Reshaping a nanobody against an anti-sigma factor

A histidine sits partway along one helix of the target, among a mix of acidic and greasy side chains. That target is an anti-sigma factor from Actinomycetes, possibly just one domain of it, and the binder is a nanobody. All structures here were computed, and each effect on binding is a judgment drawn from a model's rating of the interface, not a measurement.

Target sequence: MSDDITGGPDADADETHGTDEIDGVSIELSNDEALVLFEWLAHRDEAGDLPLEDAAEQRVLSDIHAGLEIALEDALSPEYAELLAAARKNVRDAPQ

Starting nanobody: EVQLVESGGGLVQAGGSLRLSCVASGITYRLYTMAWYRQPPGNERDWVATIIPFITEYADSVKGRFTVSRDNAKNTLYLQMNSLEPEDTATYYCWDRRLKIWGQGTLVTVSS

Computed backbone of the complex, before any changes:
Amino acid sequence: MSDDITGGPDADADETHGTDEIDGVSIELSNDEALVLFEWLAHRDEAGDLPLEDAAEQRVLSDIHAGLEIALEDALSPEYAELLAAARKNVRDAPQ
Amino acid sequence: EVQLVESGGGLVQAGGSLRLSCVASGITYRLYTMAWYRQPPGNERDWVATIIPFITEYADSVKGRFTVSRDNAKNTLYLQMNSLEPEDTATYYCWDRRLKIWGQGTLVTVSS
């Protein structure tokens, strides 16, 4: 649930809501880091193997995954597996 | 061409159950945010349930009776409908948020 709760999300609406006064924390990831995290979250969801303790944790992970999905064009790529492998390598090998 | 195809609808008595399926075809990637909607005869299309990573959500009218789930290996979204009531009669549609596409619908009729 990301939007209106009275009738559920409109299939067509609410894709852009104002960005007035964001009160929050911003974290910057490289494209490679974002892709690695995106895939890891998808696999954890599919496996159902995270020991989440509260519904808030589920909401946070869902929001992060959704944001990454929107931000990453690579998620639609037919070359996804190759892009992911390269991203993992780049993150592992990044200088400290 | 990407298509969503619903199936599993039919005639069922009040109190009964049905399981709807929605198969996504023509894609090489996974879909993450999908939903079920329904359109009762002569009315507007209403939201039923949404599945996103880690979370499922339901309209108040179906909570506790309907369960949305998916099988990523089969690119299939499911709706398990239990304790059906005549007001659940509708054409049920599957929808994908990323692609903004609808299926063709499957008719569910619940008789008293």

Numbering runs sequentially along each chain, not by an antibody scheme. At the start, the nanobody's CDR1 and CDR2 loops flanked that histidine, H65, while CDR3 reached the target's E69 and L76. Each variant was built on the baseline, the best design up to that point, and compared with it. Edits always refer to the nanobody.

The first variant, R98Y in CDR3, had weaker predicted binding. The arginine had formed a salt bridge with the target's E69, hydrogen bonded to its backbone and leaned against L76. Tyrosine lacks the positive charge, a plausible cause, though the variant could not be placed reliably enough to read its contacts.

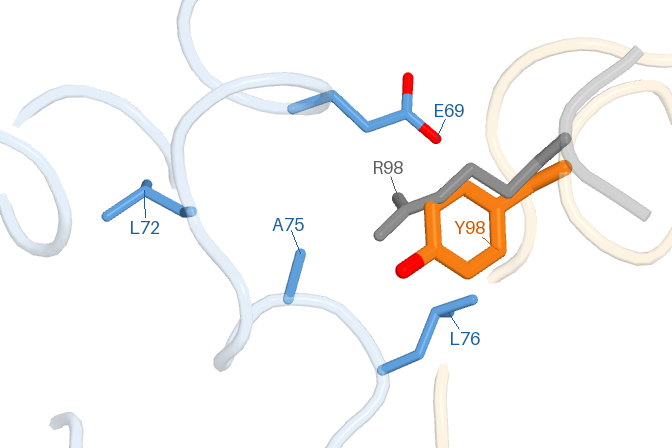
R98Y beside target residues E69, L72, A75 and L76, with the old side chain gray, the new one orange and the target's residues blue. These views use one predicted model apiece and draw its polar contacts as dashes; the discussion ignores those that don't recur across predictions.

With T28R in CDR1 and F54L in CDR2, predicted binding was far weaker. T28 had only grazed the target's P78, whereas F54 had nestled against L41, D45, Q58 and L61. Losing that broad ring may have been costly, but the edits came together and the model gave no trustworthy arrangement.

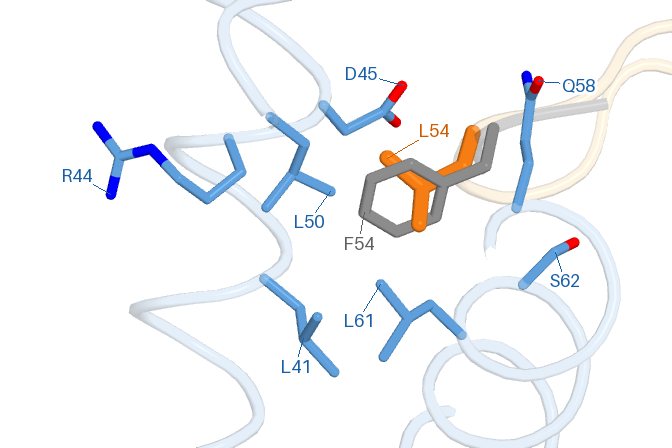
F54L with target residues L41, R44, D45, L50, Q58, L61 and S62.

P53G, in CDR2, made predicted binding much weaker. Proline had rested against the target's D45 and H65, with a backbone hydrogen bond to S62. Glycine offers no side chain and loosens a loop, and either could have mattered. The variant's placement was too uncertain to tell.

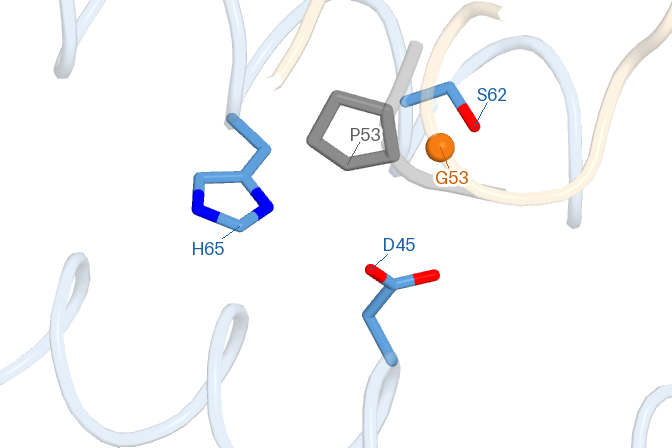
P53G near the target's D45, S62 and H65.

P53I, at the same position, gave stronger predicted binding and became the baseline. Isoleucine kept proline's contacts and also reached the target's L41, suggesting there had been hydrophobic space left to fill. Nearby, the binder's Y32 gained contact with A42 and its F54 with L50. The gain came despite the loss of salt bridges from R30 to the target's E39 and from R98 to E69.

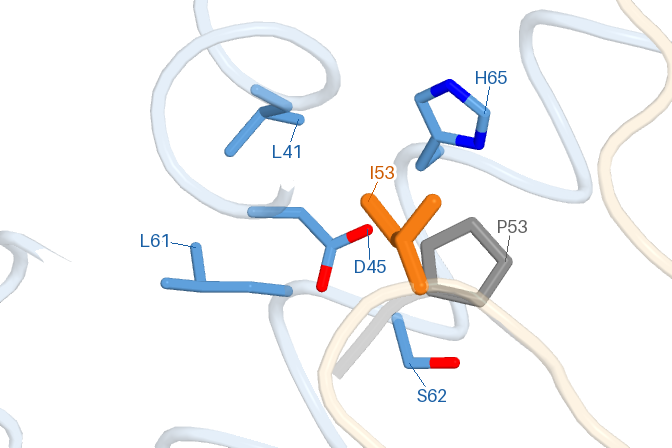
P53I among target residues L41, D45, L61, S62 and H65.

Predicted binding weakened with R30Y in CDR1. Arginine had paired with the target's E46, and tyrosine found no lasting partner. This acidic stretch of helix appeared to suit a positive charge better than an aromatic ring.

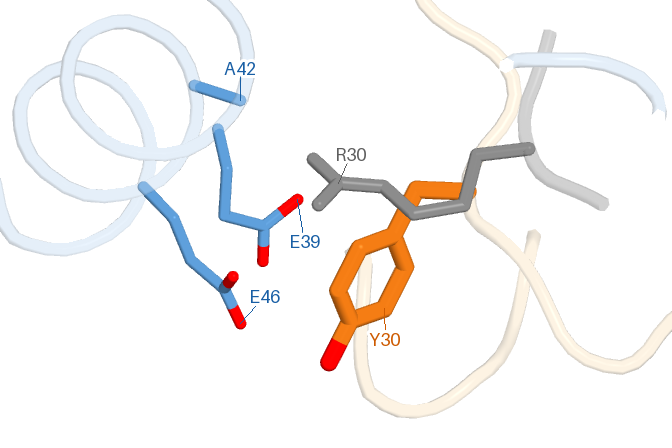
R30Y facing the target's E39, A42 and E46.

The next variant combined I52E and I55E in CDR2, and its predicted binding was weaker. E52 hydrogen bonded to the target's S62, which I52 had only brushed. E55 stayed against Q58 and S62 but traded close contact with R59 for a hydrogen bond to its backbone. Adding negative charge near an acidic target may have outweighed the new bonds, though neither edit was tested alone.

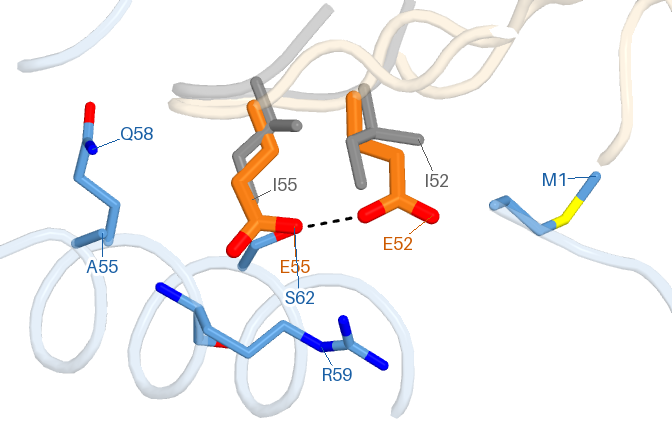
I52E and I55E with target residues M1, A55, Q58, R59 and S62.

T28D left predicted binding about the same. Aspartate sat more closely against the target's P78 than threonine had, and the binder's N72 picked up a hydrogen bond to E46. These added contacts brought no evident benefit, and the edit was not kept.

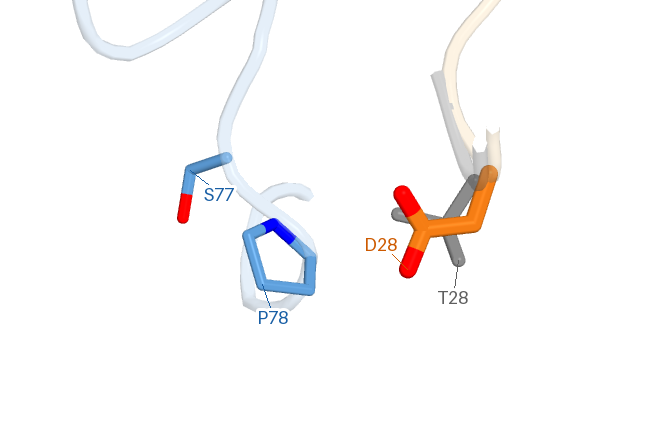
T28D next to the target's S77 and P78.

Y32N, also in CDR1, led to weaker predicted binding. The tyrosine had spanned the target's F38, A42, H65 and E69, while asparagine held on to H65 alone. A small polar side chain probably could not cover the surface that the ring had.

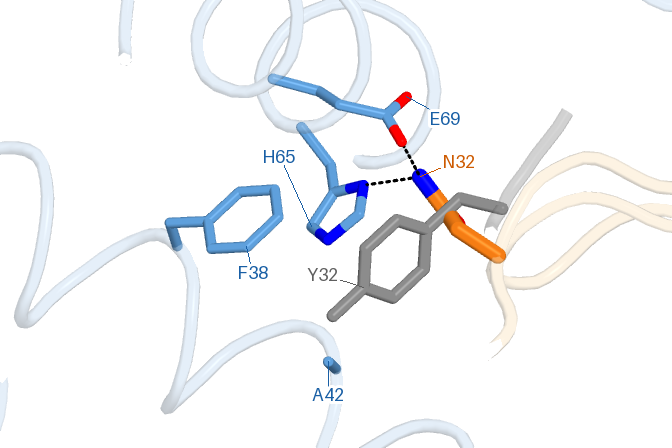
Y32N with target residues F38, A42, H65 and E69.

For I53A, predicted binding was weaker. Alanine retained the contacts with the target's D45, H65 and S62 but fell short of L41, and the neighboring F54 lost touch with R44. This supported the idea that isoleucine helped by filling the space beside L41.

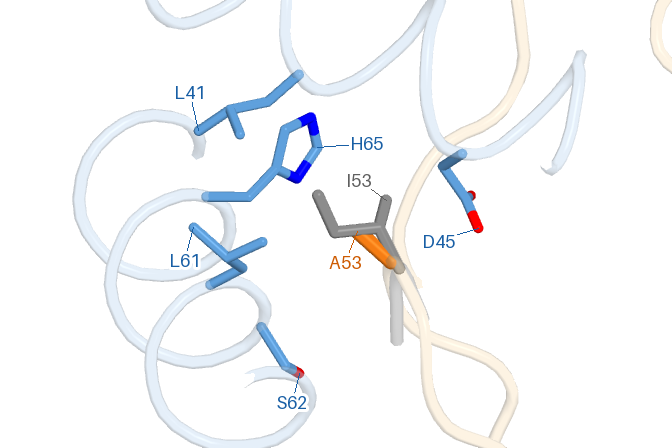
I53A among the target's L41, D45, L61, S62 and H65.

I55N made little difference to predicted binding, and the baseline stayed. Isoleucine had lain along the target's Q58, R59 and S62, whereas asparagine only skimmed Q58 and S62. The salt bridge from the binder's E57 to R59 also disappeared, so this polar edge seemed to contribute less than its contacts implied.

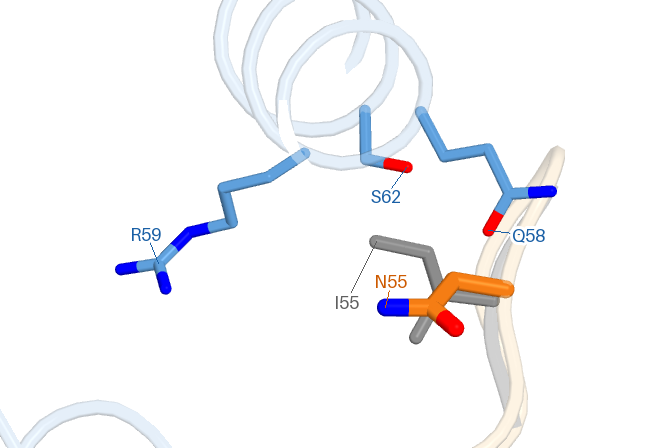
I55N alongside target residues Q58, R59 and S62.

Y32F and I52Y together produced stronger predicted binding, and both were carried forward. Phenylalanine kept tyrosine's contacts with the target's F38, A42, H65 and E69 without the hydroxyl, while Y52 lightly met P9, S62 and A66. The binder's R30 switched from E46 to E39 and hydrogen bonded to Y80, and its R98 reached I70. A less polar ring may have suited the patch around F38, but the credit could not be divided between the edits.

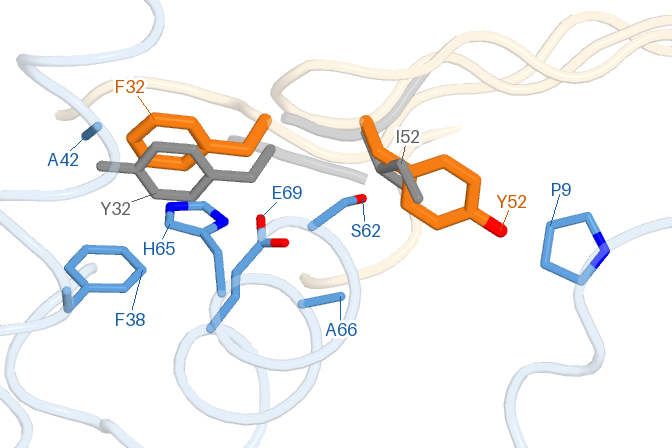
Y32F and I52Y with the target's P9, F38, A42, S62, H65, A66 and E69.

I53L weakened predicted binding. Leucine kept all of isoleucine's partners and added the target's A42, so missing contacts did not explain the result. Its different branching may have fitted less comfortably. The binder's D96 also moved close to the like-charged E69.

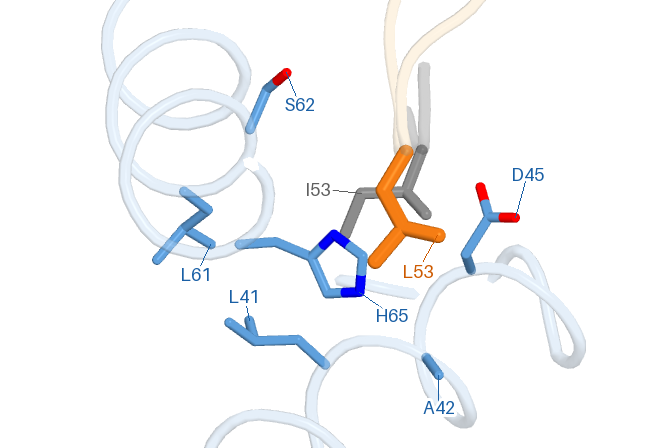
I53L among target residues L41, A42, D45, L61, S62 and H65.

Predicted binding grew stronger with T33S in CDR1, which joined the baseline. Serine preserved threonine's hydrogen bond to the target's E69 and added one through the backbone. The binder's R97 gained a salt bridge to the same glutamate, and Y52 settled against A66. Removing a methyl group may have let the loops close around E69. D96 approached E69 here too, so that repulsion alone evidently did not decide an outcome.

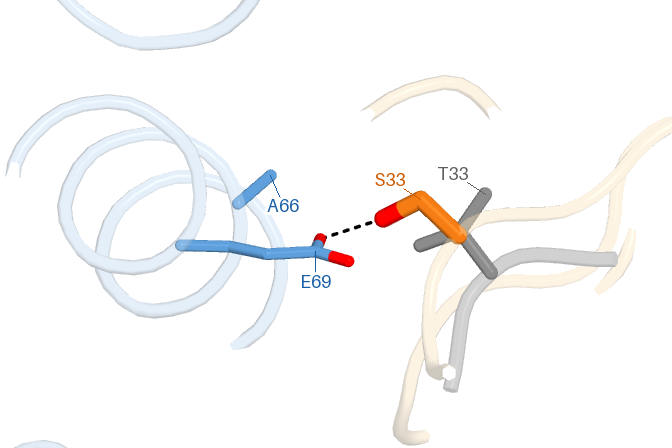
T33S near the target's A66 and E69.

F54Y resulted in weaker predicted binding. Tyrosine still met the target's D45 and L61 and kept the backbone hydrogen bond to D45, but exchanged R44 and L50 for L52 and Q58. The hydroxyl, which gained no hydrogen bond to the target, may have pushed the ring out of a better seat among the leucines.

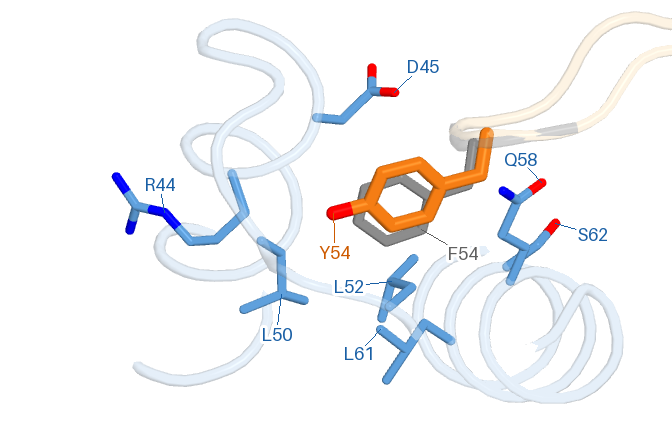
F54Y with target residues R44, D45, L50, L52, Q58, L61 and S62.

When R97Q and R98L were made together in CDR3, predicted binding was far weaker. R97 had touched the target's D14, A66 and I70, hydrogen bonded to the A66 backbone and paired with E69, while glutamine merely grazed I5. L98 remained against E69, I70 and L76 but lost the hydrogen bond to the E69 backbone, and the nanobody shifted on the target. Stripping positive charge from this acidic region was a likely cause, though each edit's share was unknown.

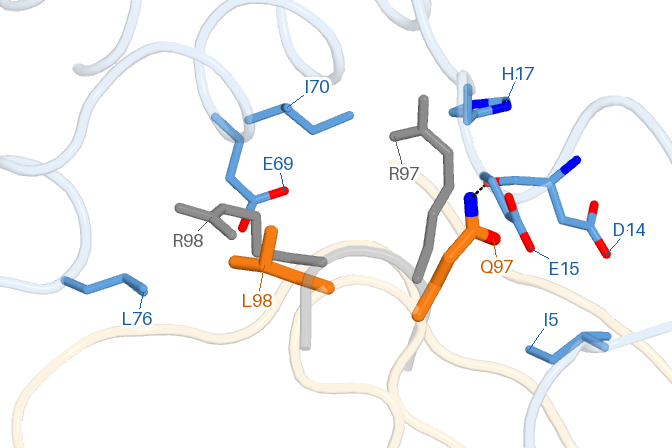
R97Q and R98L with the target's I5, D14, E15, H17, E69, I70 and L76.

Pairing I53Y with W95D in CDR3 also left predicted binding much weaker. Tyrosine abandoned the target's L41 and D45 for A66 and E69, staying beside S62 and H65. Aspartate lost tryptophan's contact with D14 and found no stable replacement. The nanobody moved, and its F32 and S33 let go of E69. An oversized ring at 53, a new acid near D14, or both could have been responsible.

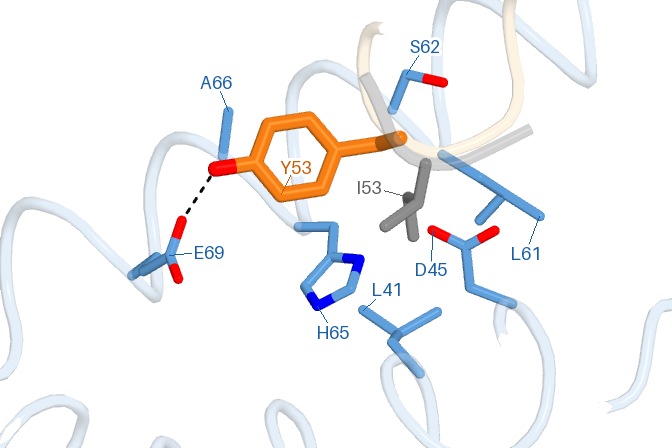
I53Y with target residues L41, D45, L61, S62, H65, A66 and E69.

The best design overall carried Y32F, T33S, I52Y and P53I. Its predicted binding was far stronger than the starting nanobody's, and its interface was modelled with confidence.

Final nanobody: EVQLVESGGGLVQAGGSLRLSCVASGITYRLFSMAWYRQPPGNERDWVATIYIFITEYADSVKGRFTVSRDNAKNTLYLQMNSLEPEDTATYYCWDRRLKIWGQGTLVTVSS

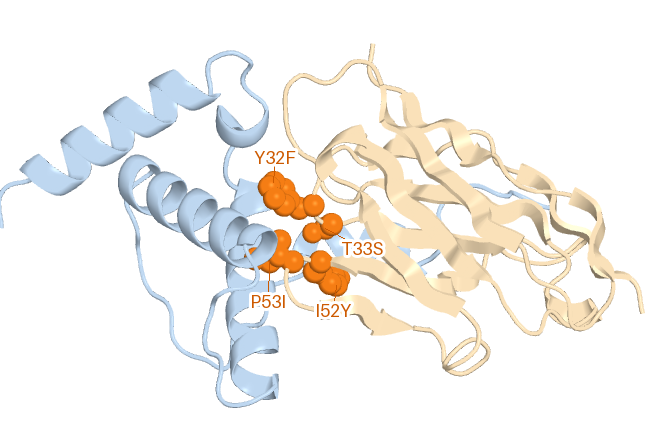
The whole final complex, with the target pale blue, the binder pale orange and side chains that differ from the start as orange spheres.

The predictions favored a closely fitted hydrophobic center around the target's H65. At binder position 53, isoleucine against L41, D45 and H65 did better than proline, glycine, alanine or leucine. Position 54 favored phenylalanine beside L50 and L61, and position 32 an aromatic ring over F38 and A42, with phenylalanine there arriving alongside tyrosine at 52.

Around that center, the predictions favored partners for the target's acids: serine at 33 and arginines at 97 and 98 around E69, and arginine at 30 near E39 and E46. Positions 28 and 55 tolerated aspartate and asparagine, respectively. The changes to avoid, by these predictions, were replacing those arginines with neutral residues, shrinking the ring at 32 and adding a hydroxyl at 54. New acids at 52, 55 and 95 also looked unpromising, though they were only tried in paired edits.